# Mutational analysis of an antibody Fv directed at a DUF7692 domain

The target was a DUF7692 domain-containing protein from the archaeal family Natrialbaceae. Its site combined a helical face, bearing small nonpolar side chains beside charged ones, with an adjoining loop and an acidic stretch near the C-terminus.

Target sequence: MRIRTDGDYAYRKDVIERAADYYGCNKTKAVTQACEDVPELVAAARQVLERDDLTAEQRQEIAETLSTRVVRFNVDSEVIVSKE

Starting Fv: VH: QVQLTESGPGLVAPSQSLSITCTVSGFPLKDFDIHWVRQPPGKGLEWLVVIFVKGKAHYNSALKSRLSISKDNSKSQVFLKMNSLQTDDTAMYYCARNFSLKYWGQGTTLTVSS VL: DIELTQSPATLSVTPGDSVSLSCRASQSVYLFLHWYQQKSHESPRLLIKYAKTLNSGIPSRFSGSGSGTDFTLSINSVETEDFGMYFCQQSNQLPTTFGGGTKLEIK

A model of the two together, with the target as the first chain:
């Protein structure tokens, strides 16, 4: 499998290289590791949001802090919505 | 301590409506989502609906036309209504808190019978 | 809807045996899979959340593993109090769905 990194997709090279730098490994391993890590991080975030001692306001603040451009956590986020 | 308690009519005739109440204590209803789940005798669990903190609901699509849910945060109560009851709606009805359903009520039995 | 298939339907064991219960999803639910125990005339009891996290108050003889579509609940050295029904639940998407259950019974 190949990931296109030319033309309109040239930005992907930088993204993959930053992941490789972060993990301290080659590009293939970094992409694989990132794909494995995302579900673990999302599950961990959901468990934090389910704490018994949080108010709805606190949960909203934590959800906004954890959310990225693509992966979103919401106050009604017993269901994860992963796209913006 | 977290508690949820269901109350309902017990026995209802076919074609009538179910109205059941979930009363919660040990936590503020305004801060948590509440789910309804039912279990026919000797069978598995079927999720019905969630009412979110903000008051919006998401219904099981198979039952959506017959279900409605609301709540009163000041009374710590969630209200479930189901119309056009049939004998196969006979089940134990539970309310539960959180999406990993950590806290459950003891359930209330509904029997739909002539 | 995501279908969860539990196997075996019934598992007959002697106290002290170790057992594994299977739950398979019709599509990936990642780690959003939870396990419940239900004894006769009782409400379900959450055992394992998010595939592998032991719920508070649950004995350490219970453990969960798996991700994606293939999940296992393990009970190391079954005790007499463990007999009953076991259900899995996915919370990856609405409607949240349950498996048909595995009955753990005394041999």
């Amino acid at each position: 499998m190949r990931i296109r990194t030319d033309g309109d997709y040239a930005y992907r090279k930088d993204v993959i290289e930053r992941a490789a730098d972060y993990y301290g490994c080659n590009k293939t391993k970094a992409v694989t590791q990132a794909c494995e890590d995302v579900p673990e991080l999302v599950a961990a975030a959901r468990q934090v949001l389910e704490r018994d001692d949080l108010t709805a306001e606190q949960r909203q603040e934590i959800a906004e802090t954890l959310s990225t451009r693509v992966v979103r956590f919401n106050v009604d986020s017993e269901v994860i919505v992963s796209k913006e | 301590q977290v508690q949820l308690t269901e109350s309902g009519p017990g026995l209802v005739a076919p074609s009538q409506s179910l109205s059941i109440t979930c009363t919660v204590s040990g936590f503020p209803l305004k801060d948590f989502d509440i789910h309804w789940v039912r279990q026919p005798p000797g069978k598995g669990l079927e999720w019905l609906v969630v009412i979110f903190v903000k008051g919006k609901a998401h219904y099981n699509s198979a039952l959506k036309s017959r279900l409605s849910i609301s709540k009163d945060n000041s009374k710590s109560q969630v209200f479930l209504k189901m119309n056009s009851l049939q004998t196969d709606d006979t089940a134990m009805y539970y309310c539960a808190r959180n999406f990993s359903l950590k806290y459950w009520g003891q359930g209330t039995t509904l029997t739909v019978s002539s | 809807d995501i279908e969860l298939t539990q196997s075996p339907a019934t598992l007959s064991v002697t106290p002290g045996d170790s057992v594994s219960l299977s739950c398979r999803a019709s599509q990936s639910v990642y780690l959003f899979l939870h396990w419940y125990q239900q004894k006769s005339h009782e409400s379900p009891r959450l055992l394992i959340k998010y595939a592998k996290t032991l719920n508070s108050g649950i004995p350490s003889r219970f453990s969960g593993s798996g991700s994606g579509t293939d999940f296992t609940l393990s009970i190391n050295s079954v005790e007499t109090e463990d007999f009953g029904m076991y259900f899995c639940q996915q919370s990856n998407q609405l409607p949240t769905t349950f498996g048909g259950g595995t009955k753990l019974e005394i041999k």

All structures and outcomes described here were predicted by computation, and none was measured. Numbering is sequential along each chain and follows no antibody convention. Binder residues carry the prefix VH or VL, and unprefixed residues belong to the target.

In the starting model, VL L31, VL F32 and VL Y50 covered the helix from P39 to E50. VH R97, VH K102 and VH Y103 converged on the loop residue D52, while VH F52 and VH F99 rested against D76 and E78, respectively. Each variant was built on and compared with the reference, the best design up to that point.

## 1. VH F99S + VL F32E

The binder received VH F99S + VL F32E, and the predicted outcome for binding was essentially no change. VL E32 exchanged aromatic packing on V42 and A43 for a salt bridge with R46. VH S99 gave up the packing on E78, and VH S100 lost its backbone hydrogen bond to E50. Gains and losses may have cancelled, and the starting design remained the reference.

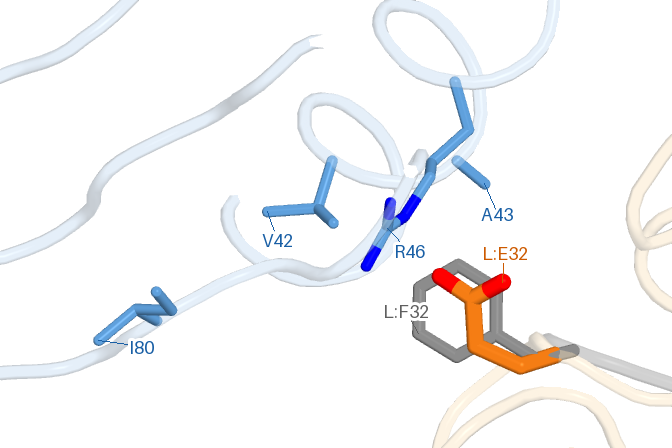
VL F32E beside V42, A43, R46 and I80, with the old side chain gray, the new one orange and target residues blue. These views use one predicted model apiece and draw its polar contacts as dashes; the text counts only contacts that most of the models share.

## 2. VH F52A + VH K102N

Predicted affinity after VH F52A + VH K102N stood far below that of the reference. The mutations removed a ring lying against D76 and a positive charge paired with D52. The variant could not be placed reliably on the target, and either loss may have been responsible.

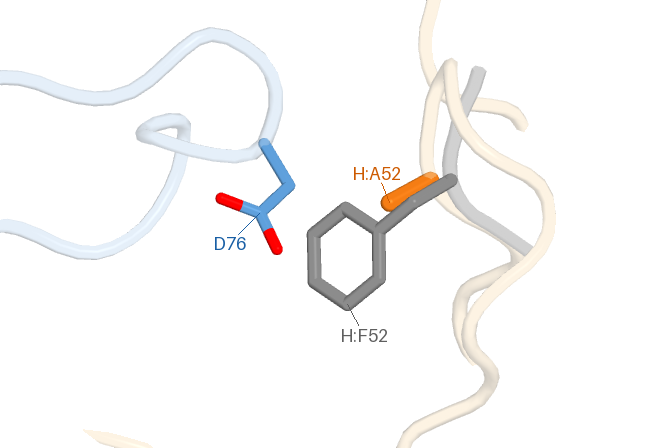
VH F52A near D76, superimposed on the earlier pose.

## 3. VH D33E + VL Y30V

The computed effect of VH D33E + VL Y30V was to improve binding. Neither original residue had held a steady target contact. VH E33 still made none, whereas VL V30 packed against P39, a natural nonpolar partner for a compact branched side chain. That contact offered a plausible explanation, although the mutations were not tested separately. Both were carried into the new reference.

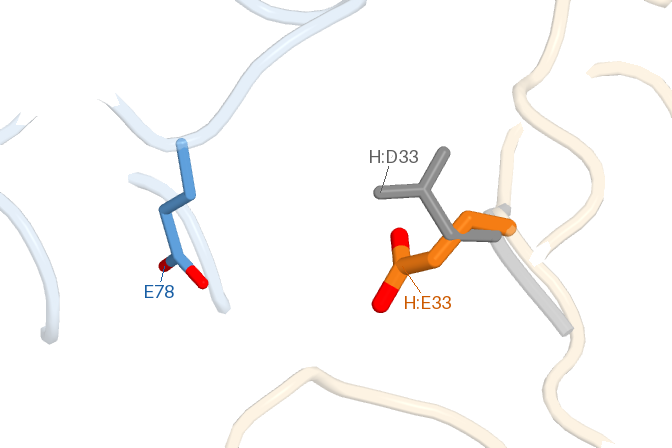
VH D33E shown with E78.

## 4. VL Y50W

The modeled complex suggested that VL Y50W loosened binding. Tyrosine had lain along A43, R46, Q47 and E50, while tryptophan kept only the packing on Q47 and a hydrogen bond to E50. New contacts formed, including backbone hydrogen bonds from VL S91 and VL N92 to R46, but VH R97 lost its salt bridge with D52, and VH F99 and VH S100 lost hydrogen bonds to E50. The larger ring probably shifted the Fv at the heavy chain's expense.

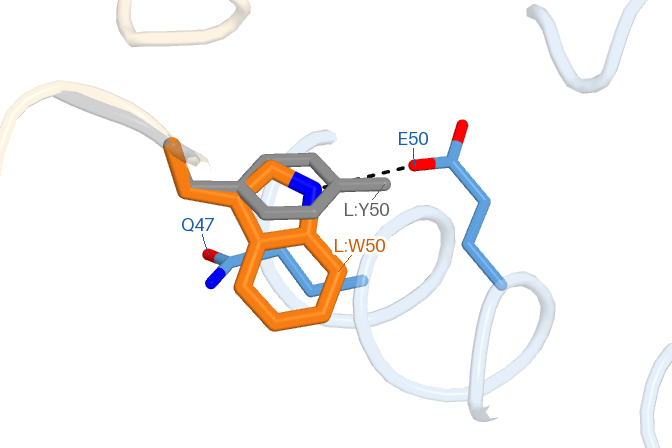
VL Y50W with Q47 and E50, the old binder superimposed on the new pose.

## 5. VH F52W

With VH F52W, the binder's expected affinity fell sharply. Phenylalanine had rested on D76 and S77 in the reference, and the variant yielded no dependable arrangement of the complex. Aromatic character alone thus seemed insufficient, perhaps because the indole needed more room than was available.

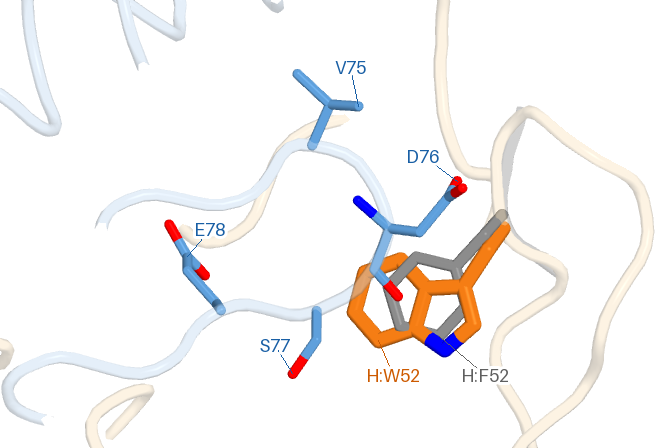
VH F52W beside V75, D76, S77 and E78, overlaid on the earlier pose.

## 6. VH F52I + VH V53R

The VH F52I + VH V53R variant was predicted to bind worse. VH I52 kept contact with D76 but not S77. VH R53, replacing a valine that only grazed the target, packed on V75 and D76 and formed a salt bridge with the latter. However, VH D31 lost its packing on T55 and its hydrogen bond to A56, and VH F32 left D52. The new charge pair apparently did not compensate for this disturbance of CDR-H1.

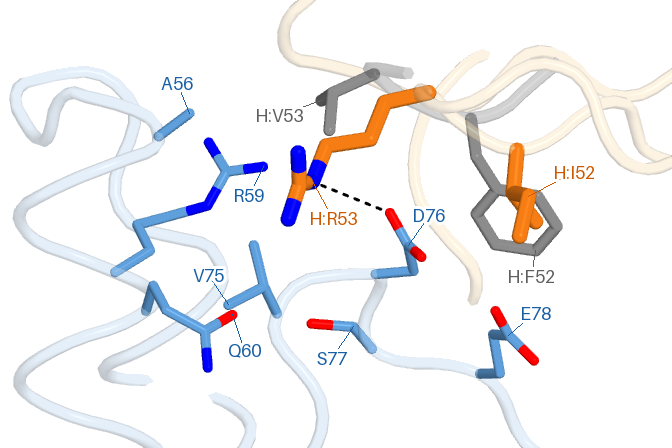
VH F52I + VH V53R with A56, R59, Q60 and V75 to E78.

## 7. VH F32L

The mutation VH F32L was made, and the modeled outcome was a decline in binding. Phenylalanine had packed against D52, whereas leucine found no stable partner. VH F27 gained contacts with D53 and L54, and VH N98 bonded to the E50 backbone, but VL T53 lost its hydrogen bond to Q47. The shorter aliphatic side chain may have lacked the reach and flat face needed to cover D52.

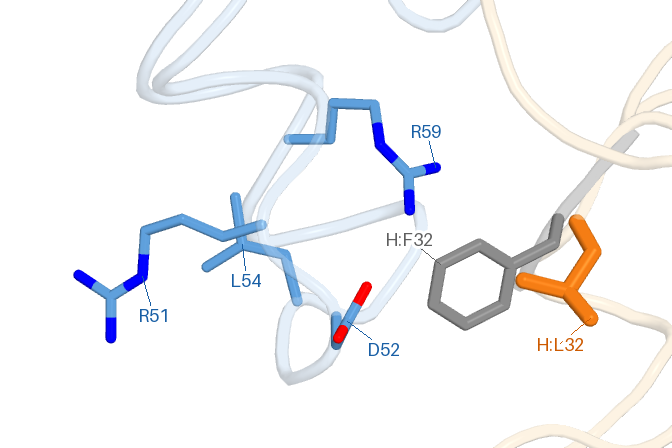
VH F32L with R51, D52, L54 and R59.

## 8. VH D31G + VH F99L

After VH D31G + VH F99L, computed affinity lay far below that of the reference. VH D31 had packed on T55 and hydrogen-bonded to the A56 backbone and, through its own backbone, to R59. Glycine scarcely reached the target. VH L99 rested on S77 instead of E78 and lacked the backbone bond to E50. VH F32 also left D52, and VH E33 approached S77 and the like-charged D76. Weaker anchoring of either loop could have contributed.

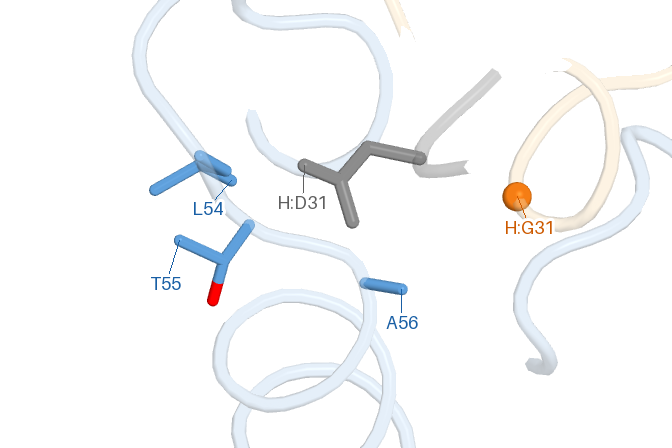
VH D31G beside L54, T55 and A56.

## 9. VH F52L + VL L31F

What VH F52L + VL L31F did to predicted binding was to reduce it greatly. The pair removed the ring against D76 and S77 and introduced one where leucine had fitted against P39, E40 and A43. Both positions stayed hydrophobic, suggesting that shape mattered, but the complex was too uncertain to reveal new contacts.

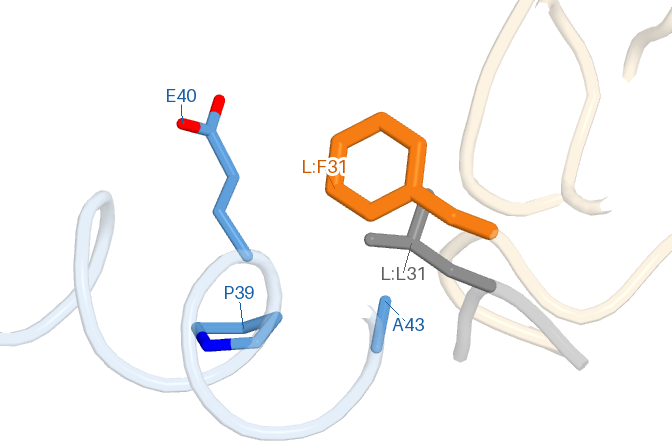
VL L31F with P39, E40 and A43.

## 10. VL L31T + VL Y50F

Modeling suggested that VL L31T + VL Y50F greatly loosened binding. Threonine offered less nonpolar surface to P39, E40 and A43, and phenylalanine lacked the hydroxyl with which tyrosine could bond to E50. No trustworthy pose emerged, and the two effects could not be separated.

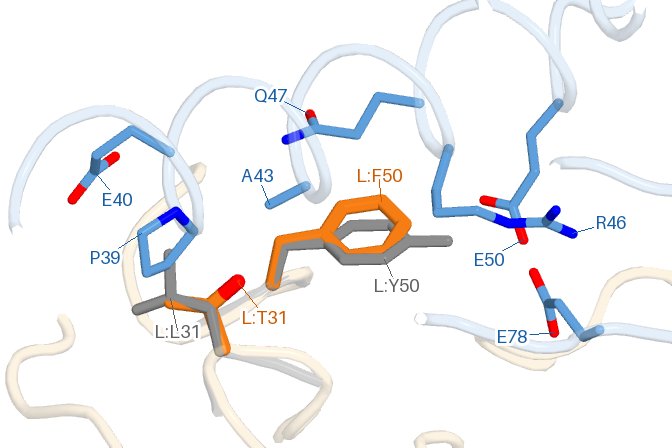
VL L31T + VL Y50F with P39, E40, A43, R46, Q47 and E50, overlaid on the earlier pose.

## 11. VH F99H + VH S100R

The binder was modified through VH F99H + VH S100R, and its predicted affinity fell. VH H99 hydrogen-bonded to S77 in place of the packing on E78, and VH R100 replaced serine's hydrogen bonds to E50 with a salt bridge. Meanwhile, VH K102 lost its bridge to D52, VL L31 its packing on A43, and VL T53 its bond to Q47. As in variant 6, an added charge pair seemed not to repay the losses elsewhere.

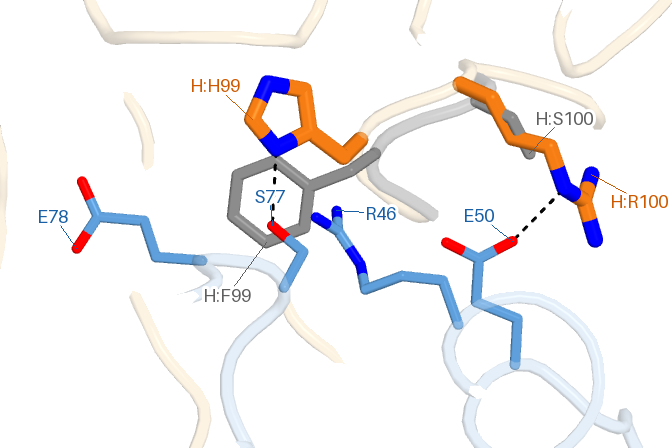
VH F99H + VH S100R with R46, E50, S77 and E78.

## 12. VH D31L + VH V53H

The VH D31L + VH V53H variant was expected to bind far worse. Leucine could not reproduce aspartate's side-chain hydrogen bond to A56, and histidine added bulk where valine had brushed A56, R59 and D76. These remained possible causes only, since the binding geometry was unresolved.

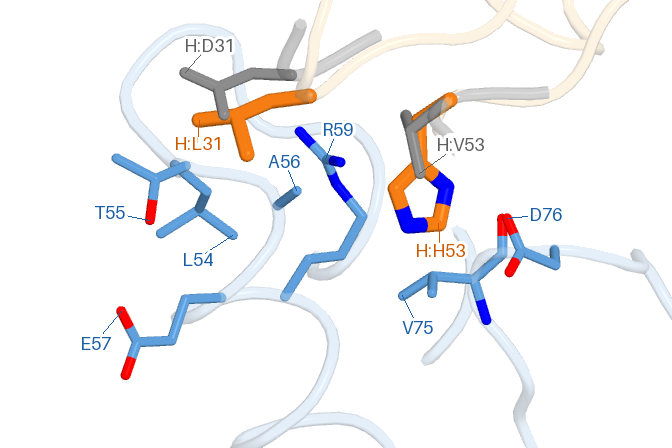
VH D31L + VH V53H near T55, A56, R59, V75 and D76, superimposed on the earlier pose.

## 13. VL L31H

The mutation VL L31H was introduced, and the computed outcome was a steep decline in binding. Leucine had packed on P39, E40 and A43, and with histidine the Fv had no well-defined placement. A rigid, polar ring probably suited this patch poorly. The result agreed with the phenylalanine and threonine variants, but here the position was tested alone.

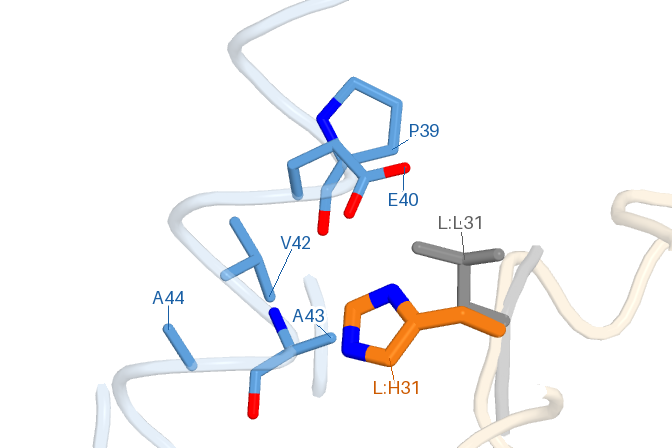
VL L31H with P39, E40, V42, A43 and A44, overlaid on the earlier pose.

## 14. VL Y50R

Modeled affinity after VL Y50R stood far below that of the reference. Arginine might in principle have paired with E50, but no reliable complex was obtained. Together with the tryptophan result, this suggested that the helix from A43 to E50 was best covered by a flat ring of tyrosine's size.

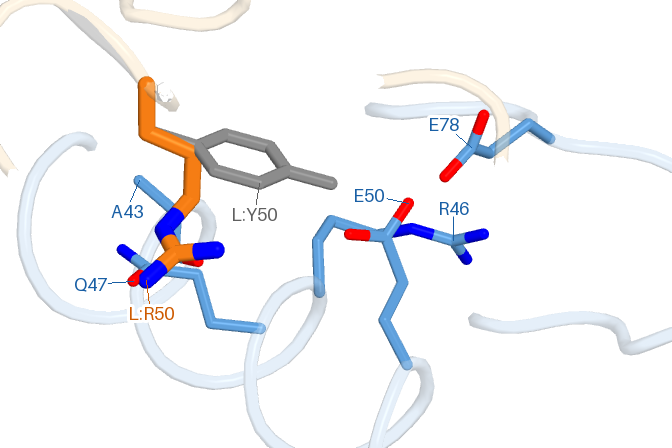
VL Y50R with A43, R46, Q47, E50 and E78, superimposed on the earlier pose.

## 15. VH D31G + VL N92Y

The predicted effect of VH D31G + VL N92Y was to reduce binding severely. Glycine removed the side chain that had engaged T55 and A56, while tyrosine enlarged a residue that had only skimmed E78. The pose was too uncertain to interpret. Every replacement of VH D31 had fared badly, though always alongside another mutation.

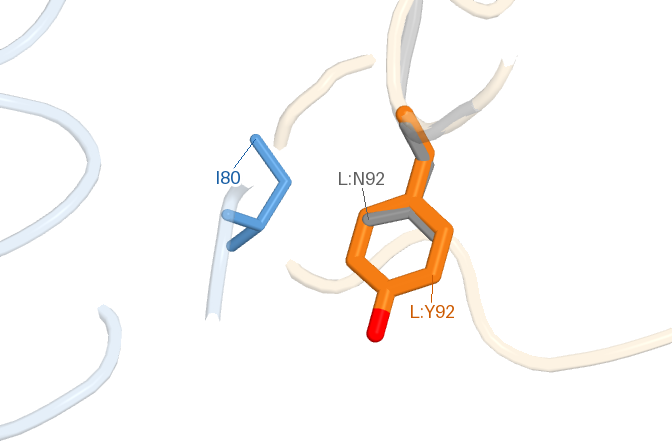
VL N92Y near I80, overlaid on the earlier pose.

## 16. VL F32E

The modeled complex suggested that VL F32E tightened binding. Phenylalanine had packed on V42, A43 and R46, whereas glutamate lay against R46 and formed a salt bridge with it. VH F52 gained packing on E78 and VH V53 on V75, although VH F99 lost its backbone bond to E50 and VH E33 came close to the like-charged D76. Charge pairing with R46 probably contributed to the gain, and the variant became the reference. VH F99S may have masked this benefit in variant 1, though that variant also lacked VH D33E + VL Y30V.

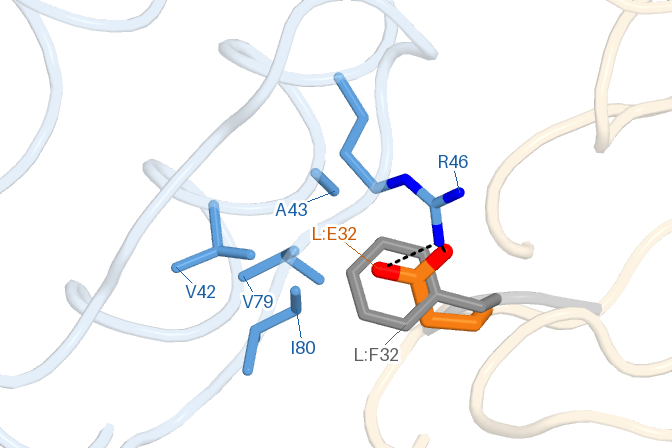
VL F32E with V42, A43, R46, V79 and I80.

## The resulting design and the target's preferences

The best design carried VH D33E + VL Y30V + VL F32E. It was predicted to bind far better than the starting Fv, and its interface was modeled with moderate confidence.

Final Fv: VH: QVQLTESGPGLVAPSQSLSITCTVSGFPLKDFEIHWVRQPPGKGLEWLVVIFVKGKAHYNSALKSRLSISKDNSKSQVFLKMNSLQTDDTAMYYCARNFSLKYWGQGTTLTVSS VL: DIELTQSPATLSVTPGDSVSLSCRASQSVVLELHWYQQKSHESPRLLIKYAKTLNSGIPSRFSGSGSGTDFTLSINSVETEDFGMYFCQQSNQLPTTFGGGTKLEIK

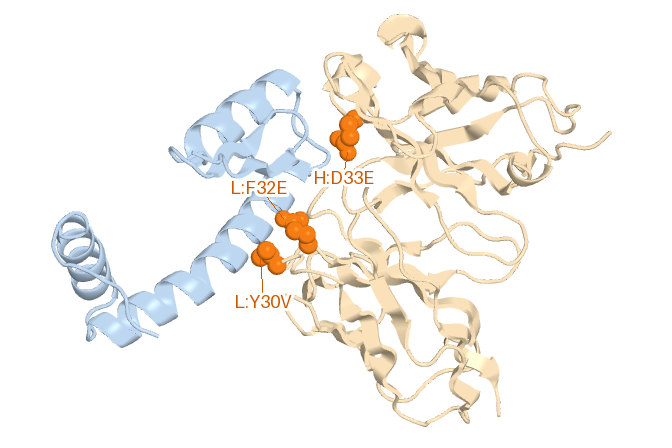
The whole final complex, with the target pale blue, the binder pale orange and side chains differing from the start as orange spheres.

Along the target helix, the predictions favored leucine at VL 31 against P39, E40 and A43, tyrosine at VL 50 reaching to E50, and glutamate at VL 32 opposite R46. Valine at VL 30 added packing on P39, although its contribution was not separated from that of VH E33.

On the heavy chain, they favored phenylalanine at VH 32 over D52 and at VH 52 against D76. Paired mutations gave less direct support for aspartate at VH 31, phenylalanine at VH 99 and serine at VH 100. The best design also retained the salt bridges from VH R97 and VH K102, and the hydrogen bond from VH Y103, to D52.

The predictions disfavored enlarging the rings at VH 52 and VL 50, replacing VL L31 with a polar or aromatic residue, and adding arginines at the cost of existing contacts. Although the site was rich in acidic residues, preserving close fit appeared to matter more than supplying further positive charge.